# Editing a minibinder against the autoproteolytic subunit of DNA polymerase V

The target is the bacterial translesion error-prone DNA polymerase V autoproteolytic subunit.

Target sequence: MTDKPESDDFPPLMASSVMAGFPSPAEQYIDTKLDLNRLLAPHAAATFFVRASGDSMTGVGIHSGDILVVDRSLEAVDGSIVIAAVDNDFTVKRLRKTPRRICLESANPEFADIELSSESELRLFGVVTAVIHRFVRLK

Starting binder: PPLSIKSKDGVYELEIFFPFGGDDDDDEKARILRELRRLLSSKNAGSAATRKKIIDLFEKLVQ

Backbone model:
Amino acid sequence: MTDKPESDDFPPLMASSVMAGFPSPAEQYIDTKLDLNRLLAPHAAATFFVRASGDSMTGVGIHSGDILVVDRSLEAVDGSIVIAAVDNDFTVKRLRKTPRRICLESANPEFADIELSSESELRLFGVVTAVIHRFVRLK
Amino acid sequence: PPLSIKSKDGVYELEIFFPFGGDDDDDEKARILRELRRLLSSKNAGSAATRKKIIDLFEKLVQ
Repeated sequence: MTDKPESDDFPPLMASSVMAGFPSPAEQYIDTKLDLNRLLAPHAAATFFVRASGDSMTGVGIHSGDILVVDRSLEAVDGSIVIAAVDNDFTVKRLRKTPRRICLESANPEFADIELSSESELRLFGVVTAVIHRFVRLK
Repeated sequence: PPLSIKSKDGVYELEIFFPFGGDDDDDEKARILRELRRLLSSKNAGSAATRKKIIDLFEKLVQ
């Protein structure tokens, strides 16, 4: 056995399924089509995806098992949903950034916010730009 | 394969996928990914020292 075939990976099925249901605009057959890669990852080199587990952000529509699109080239601002680490622990939270304080808020009242002191080490890894919530899990 | 990173208390589990760069055009990022996979698979992945290494390497990866 000198090689393995690698030709049948199907990570694009989610994008292909959506595009298969879209009609072309009637104006031209060489027309603008919905390209989910360009829509979701306009800065391809700066984009990664995260499958989230947990319920701390359900108030902004992020549920366990969802896929988050993260863009690390965007500057996080007040209200951004971010992938971050506080004292070397990863989390997904809403950044609250005002002149008076910086904290990481949960979007679920059953989960505590993370207050940052001057001694806390906050690292931001990117801004969540989209949530992909699948009702049917495809192979 | 995706990177699987758990929060300290187990409340979050993150699977991280990089959608572009199928070839290893960036030898440094490839080395960082290999080391991250090694650390995440170790029995010490939950220790404070190993978690710091993971975060430091991830920061380099996403710069």

Every structure, gain, loss and tie described here is computed rather than measured.

1. The first candidate combines Ile5Arg, Glu15Asp and Pro19Ile, and ranks lower than its parent, the starting binder. In the parent, Ile5 rests against target Phe90 and Pro19 against target Phe49, while Glu15, on the binder's second strand, holds target Arg51 by backbone hydrogen bonding and a salt bridge. The candidate cannot be placed reliably, so its contacts are unknown. A charge beside an aromatic ring or a shorter acidic side chain could each be costly.

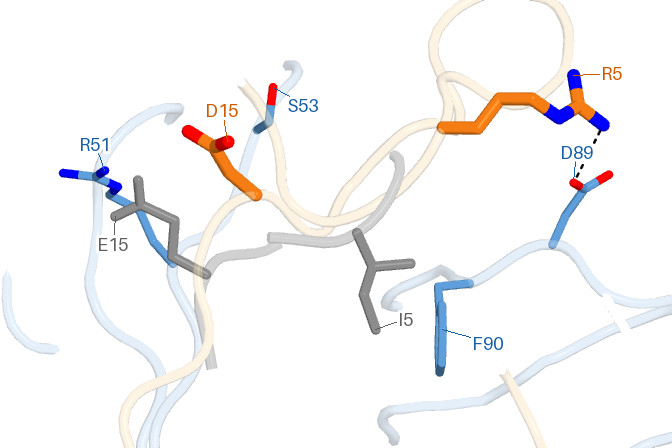
Glu15Asp and Ile5Arg near target Arg51 and Phe90, with old side chains in gray, new ones in orange and target residues in blue. The close-ups each come from a single predicted structure, whose polar contacts are dashed; the text goes by what most predictions agree on, which may be fewer bonds.

2. Lys52Arg comes out level with the parent and is not kept. From the binder's second helix, either residue lies against target Asn88 and near the positive charge of target Arg123. Arginine adds a salt bridge to target Glu121, evidently with little net benefit.

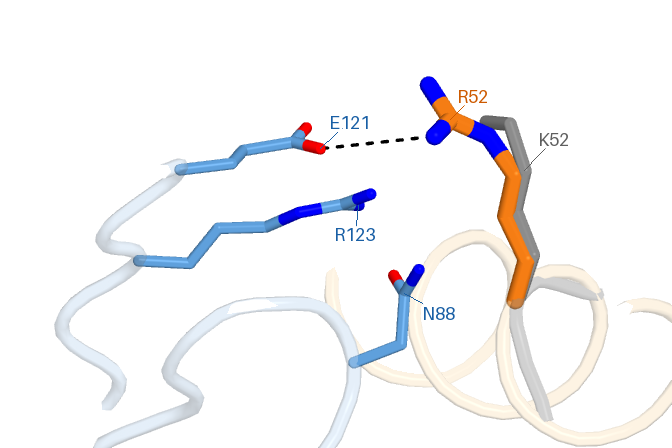
Lys52Arg with target Asn88, Glu121 and Arg123.

3. Ser7Arg, Phe18Gln and Val62Asp together are disfavored by the calculation. The parent's Ser7 only grazes the target, but its Phe18 meets target Phe48, and its Val62 sits against target Phe48, Arg72 and Phe125. No dependable arrangement emerges for the candidate. Polar groups are probably poor replacements for the nonpolar ones covering these rings, since burying them means stripping away their water.

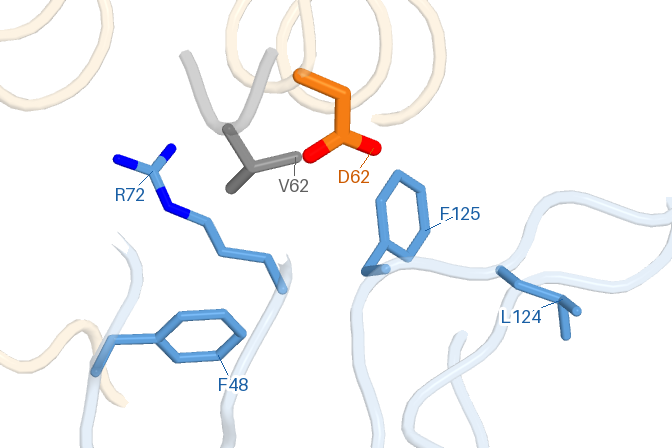
Val62Asp, laid onto the parent's pose, with target Phe48, Arg72 and Phe125.

4. With Ser7Lys, Phe20Lys and Phe58Tyr, predicted binding is weaker. Binder Phe20 originally touches target Ala41 and Ala44, and binder Phe58 nestles among target Phe48, Phe90 and Phe125. The new complex is too uncertain to read. Lysine may suit the alanines poorly, and tyrosine's hydroxyl may lack a partner among the rings, but the edits cannot be judged separately.

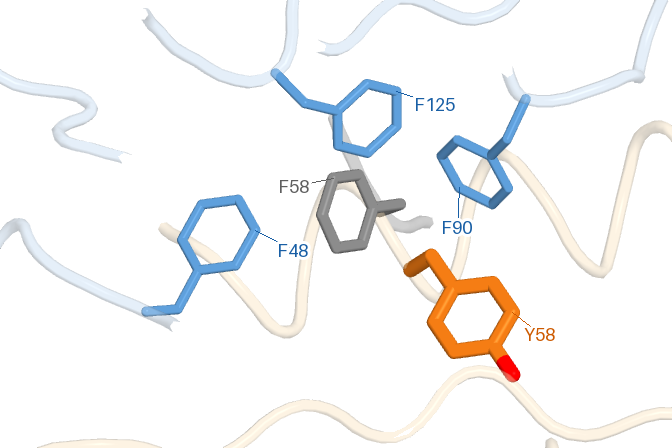
Phe58Tyr among target Phe48, Phe90 and Phe125.

5. Ile5Asn with Arg51His comes out behind in the prediction. In the parent, Ile5 offers target Phe90 a nonpolar surface, and the binder's own Arg51 forms a salt bridge with target Asp89. Asparagine is polar, and histidine is shorter than arginine and mostly uncharged, so both interactions could suffer, although no trustworthy pose is available to show it.

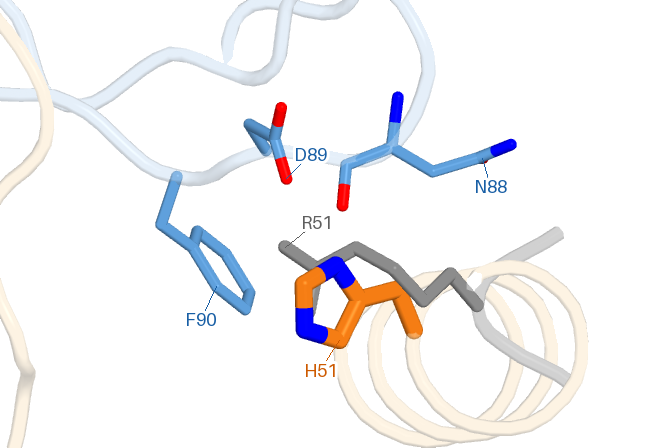
Binder Arg51His with target Asn88, Asp89 and Phe90.

6. Ser7Arg, Leu14Ile and Glu59Phe give a predicted loss. Binder Leu14 lies against target Val50 and Phe90, while binder Glu59 pairs with target Arg123 and leans on target Phe125. The candidate's placement is unresolved. Phenylalanine cannot keep the salt bridge, and isoleucine branches closer to the backbone than leucine, which may alter the strand's fit.

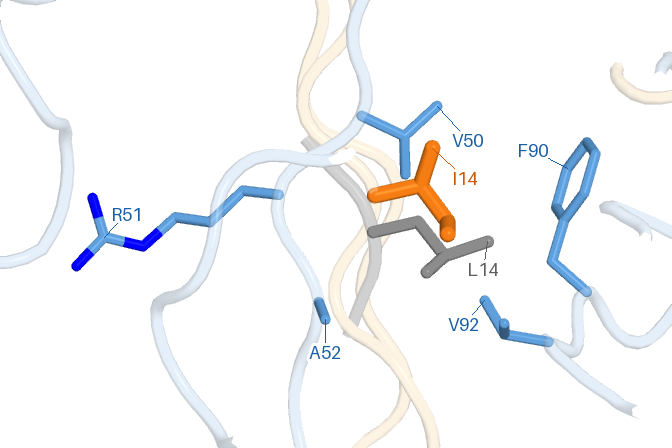
Leu14Ile with target Val50, Ala52, Phe90 and Val92.

7. Pro19Ile alone ranks about the same, and the parent stays. The proline's contact with target Phe49 disappears, the isoleucine finds no lasting partner, and binder Ile16 leaves target Phe48. These contacts appear dispensable, which points to Ile5Arg or Glu15Asp as the likelier trouble in candidate 1.

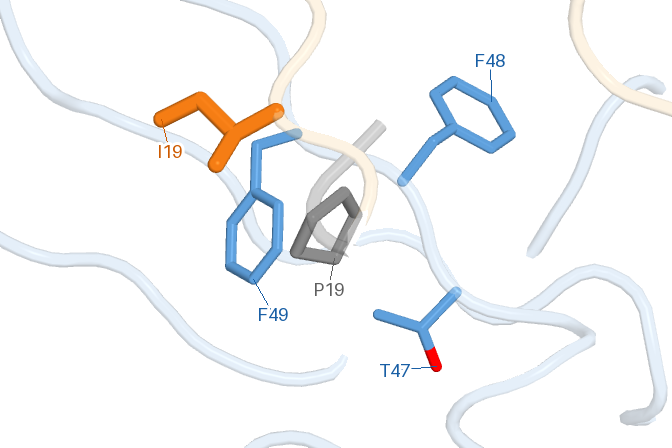
Pro19Ile beside target Thr47, Phe48 and Phe49.

8. The calculation disfavors Phe58Trp. The parent's phenylalanine fits against target Phe48, Phe90 and Phe125, whereas the tryptophan version finds no convincing position. Here the loss belongs to a single edit. Being aromatic is apparently not enough, and the larger double ring may crowd the site.

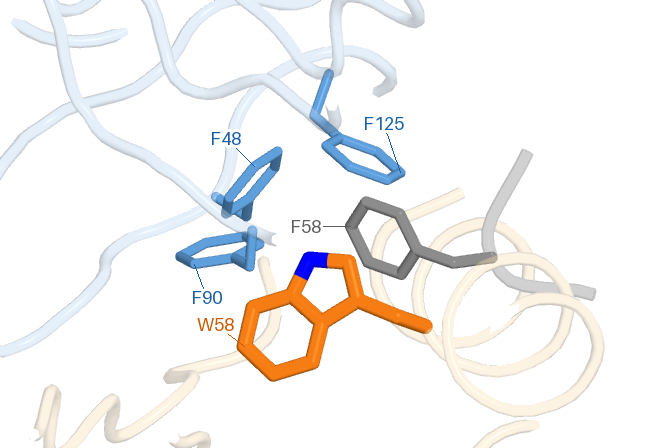
Phe58Trp with target Phe48, Phe90 and Phe125.

9. Leu14Gln plus Glu15Trp ranks lower. The first edit puts a polar amide where leucine covers target Val50 and Phe90, and the second removes the acid that pairs with target Arg51. Either could weaken the second strand's hold, but the new contacts cannot be established.

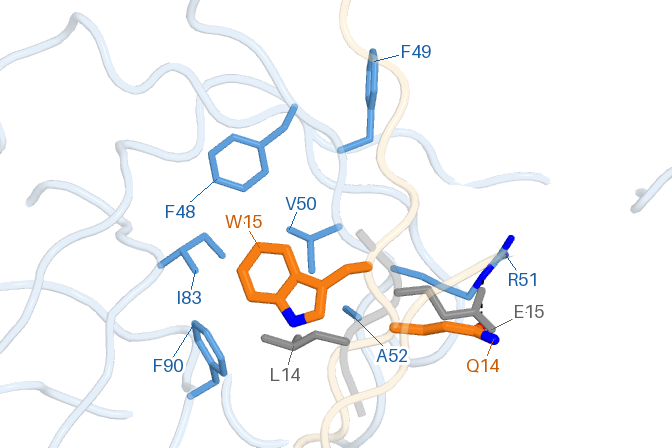
Glu15Trp and Leu14Gln with target Val50, Arg51, Ile83 and Phe90.

10. Ile55Val comes out ahead in the prediction and becomes the parent. On the second helix, valine touches the same target residues as isoleucine: Ala85, Asn88, Phe90 and Arg123. The contacts therefore do not explain the gain. Possibly a side chain one carbon smaller settles more easily into the same space.

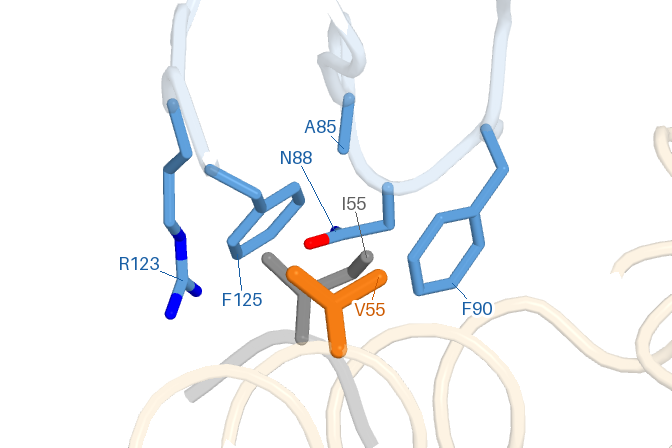
Ile55Val with target Ala85, Asn88, Phe90 and Arg123.

11. Predicted binding is stronger with Leu14Phe and Val62Ile, and both are carried forward. Binder Phe14 keeps leucine's partners, target Val50 and Phe90. Binder Ile62 retains target Phe48 and Arg72 and, unlike the parent's valine, also reaches target Phe125 and hydrogen bonds to Arg72 through its backbone. Elsewhere, binder Tyr12 loses its hydrogen bond to target Ser56, and binder Pro19 leaves target Thr47. Fuller coverage of the hydrophobic surface plausibly outweighs these losses, though neither edit is tested alone.

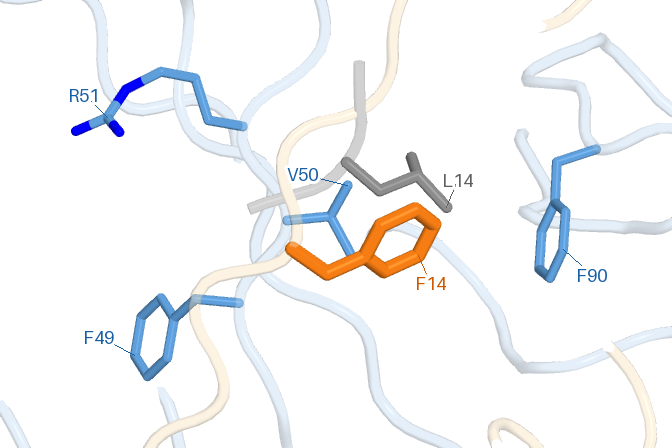
Leu14Phe with target Phe49, Val50, Arg51 and Phe90.

12. Glu13Thr with Glu59Gln makes no clear difference to the ranking and is set aside. Binder Glu13, which in this parent has a salt bridge and backbone pairing with target Arg51, gives way to a threonine paired with the backbone of target Ser53. Binder Gln59 trades the salt bridge to target Arg123 for a hydrogen bond and loses touch with target Phe125. Neutral polar interactions seem able to stand in for these charges.

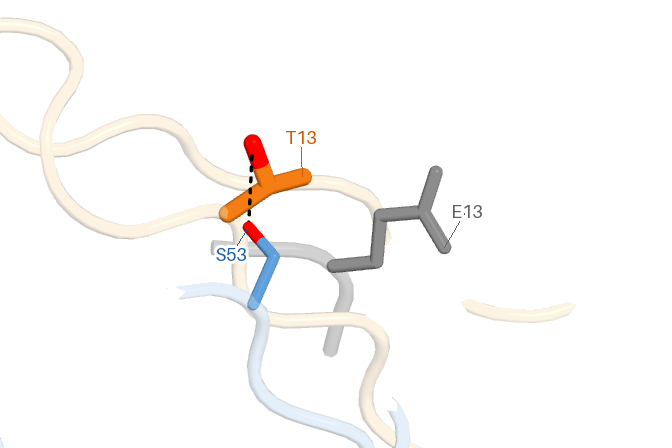
Glu13Thr beside target Ser53, with the parent laid onto the new pose.

13. Leu33Met, Ala48Pro and Lys52Arg together roughly tie with the parent, which is retained. Binder positions 33 and 48 have no persistent contact with the target before or after. Binder Arg52 again bridges to target Glu121 while staying near target Arg123, and again no predicted gain accompanies the extra salt bridge.

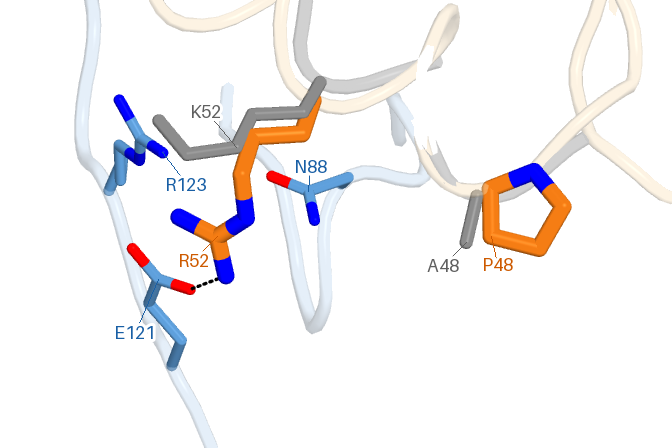
Lys52Arg and Ala48Pro with target Asn88, Glu121 and Arg123.

14. Ile5Ala with Phe58Trp produces a large predicted loss. Both original side chains meet target Phe90 in the starting complex, and this candidate has no credible bound arrangement. Tryptophan is already disfavored alone, and trimming Ile5 may compound the problem by withdrawing cover from the same ring. The parent differs from that of candidate 8, so the comparison is only suggestive.

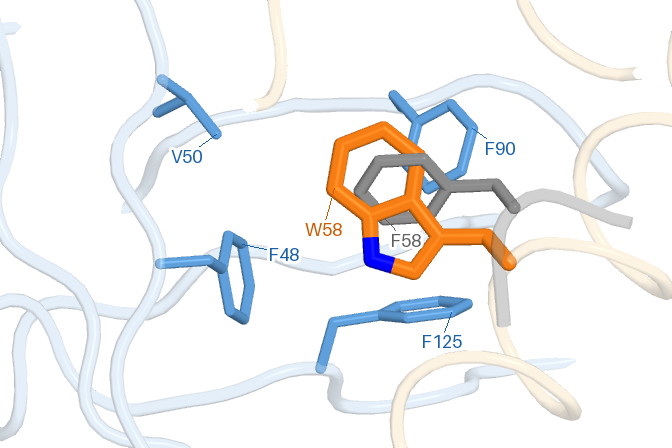
Phe58Trp with target Phe48, Val50, Phe90 and Phe125.

15. Ser7Asp, Glu13Val and Phe17Leu are favored by the calculation, making this candidate the parent. The binder shifts on the target. Its Val13 gives up glutamate's interactions with target Arg51, pairs with the backbone of target Ser53, and lies against target Phe90 and Thr91. Where binder Phe17 simply touches target Phe49, Leu17 pairs with that residue's backbone and also reaches target Val50, Arg51 and Ile67. Binder Ile54 now meets target Phe90, while binder Ile16 leaves target Phe48. Asp7 looks less helpful, losing serine's hydrogen bond to the target Phe90 backbone and approaching the like charge of target Asp89. A better-seated strand may explain the gain, but the credit belongs to the set.

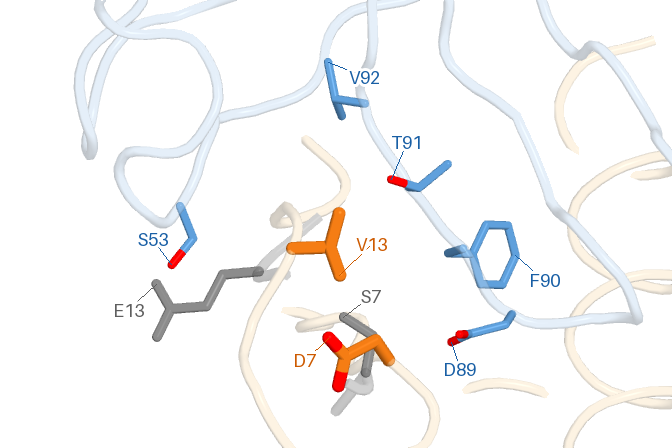
Glu13Val and Ser7Asp with target Ser53, Asp89, Phe90 and Thr91, the parent being laid onto the new pose.

16. Phe14Ala, Leu17Phe and Lys52Arg fall far behind in the prediction. Binder Phe14 fills space against target Val50, Ile83 and Phe90, whereas alanine hardly reaches the target. Phe17 keeps the backbone pairing with target Phe49 but loses target Val50 and Ile67, and binder Val13 parts from target Ser53 and Phe90. New salt bridges, from binder Arg52 to target Glu121 and binder Arg51 to target Asp89, do not compensate. Since Lys52Arg is neutral alone and earlier parents carry Phe17, losing the ring at position 14 is probably the main cost.

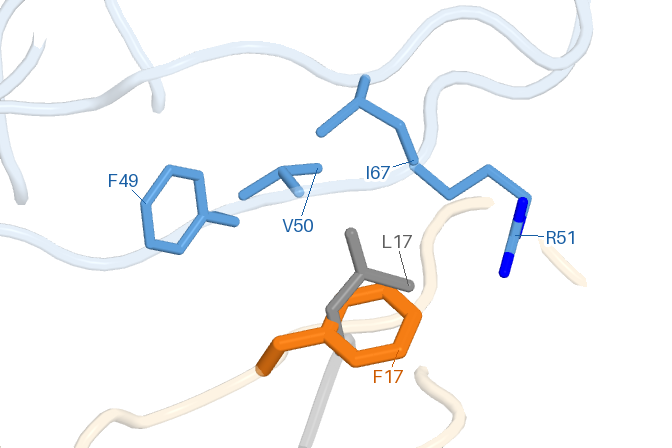
Leu17Phe with target Phe49, Val50, Arg51 and Ile67.

17. Predicted binding is much weaker with Ile16Val and Leu17Pro. Binder position 16 only brushes target Phe49 either way, but proline at 17 keeps none of leucine's contacts. The pose shifts, and binder Val13 and Lys8 lose their backbone hydrogen bonds to target Ser53 and Asp89, respectively. Proline has no amide hydrogen to donate and restricts the backbone, so it likely disrupts pairing along the target's strand.

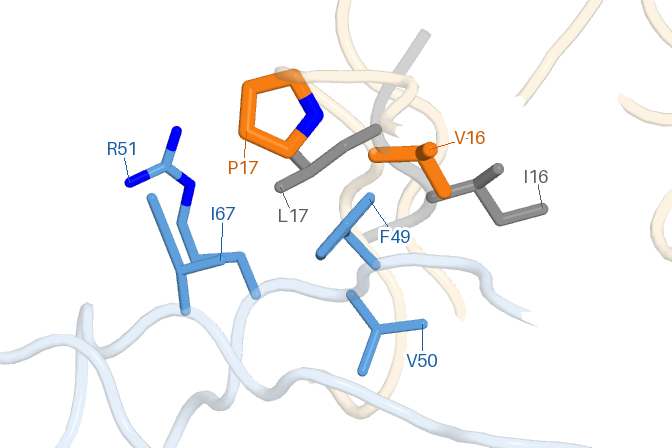
Leu17Pro and Ile16Val with target Phe49, Val50, Arg51 and Ile67.

18. Phe14Gln with Leu17Lys ranks far lower. In the parent, these positions cover target Val50, Ile83, Phe90, Phe49 and Ile67 between them, while the candidate cannot be positioned with any certainty. Glutamine and lysine are long enough to reach, but their polar ends are presumably ill suited to so oily a surface.

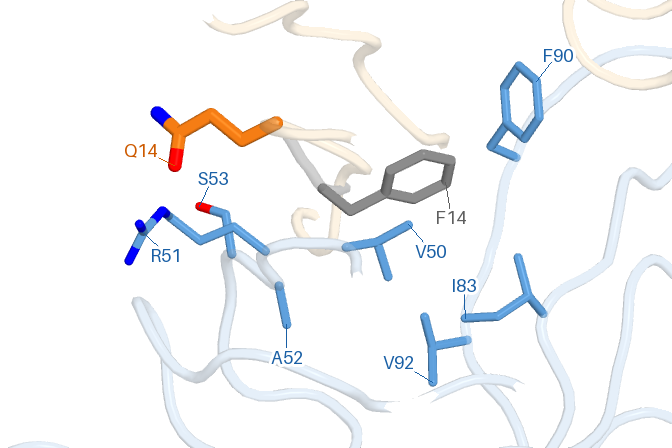
Phe14Gln with target Val50, Ile83, Phe90 and Val92.

19. Tyr12Pro and Leu40Tyr bring a predicted gain, and both are kept. Binder position 12, in a loop, only skims target Ser53 before and after. On the first helix, Leu40 has no stable target contact, and tyrosine just grazes target Phe90. Such faint contacts do not account for the result, which might instead reflect a change in the binder's own shape or rigidity.

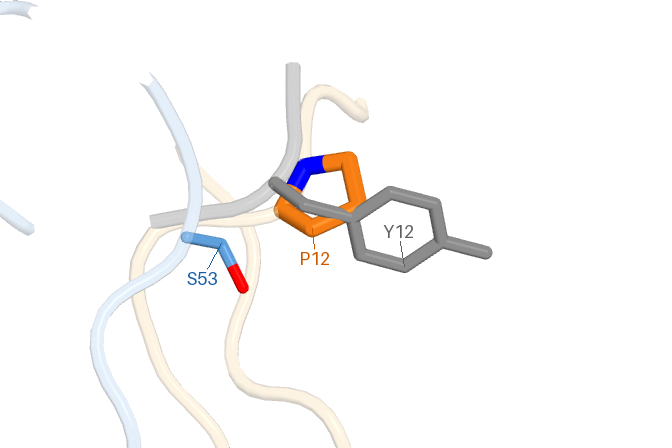
Tyr12Pro beside target Ser53.

Candidate 19 is the best design overall and ranks far higher than the starting binder, with a confidently predicted interface. It carries Ser7Asp, Tyr12Pro, Glu13Val, Leu14Phe, Phe17Leu, Leu40Tyr, Ile55Val and Val62Ile.

Final binder: PPLSIKDKDGVPVFEILFPFGGDDDDDEKARILRELRRLYSSKNAGSAATRKKIVDLFEKLIQ

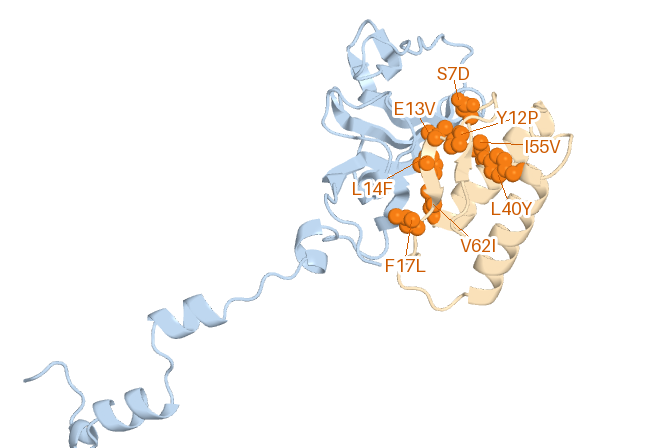
The whole final complex, with the target in pale blue, the binder in pale orange and side chains that differ from the start as orange spheres.

Against this target, the predictions favor a binder that combines backbone pairing with well-fitted hydrophobic side chains. Binder positions 13, 15 and 17 pair with target Ser53, Arg51 and Phe49. The favored combination has valine at 13, a large nonpolar residue such as phenylalanine at 14 against target Val50, Ile83 and Phe90, glutamate at 15 facing target Arg51, and leucine at 17 reaching target Ile67. Binder Ile5 adds cover for target Phe90, and every candidate that replaces it ranks lower, though always with other edits present.

On the second helix, size appears to matter. The calculation prefers valine to isoleucine at 55 and phenylalanine to tryptophan at 58, with isoleucine at 62 completing the cover of target Phe48, Phe90 and Phe125. Binder Asp56 and Glu59 complement target Arg123, although glutamine seems tolerated at 59.

The predictions argue against extra bulk at 58 and, on the evidence of combined edits, against small or polar residues at 14, proline or lysine at 17, and an acid at 62. An added salt bridge from position 52 offers no predicted advantage. What they favor most is keeping the backbone paired and the target's nonpolar surface closely covered.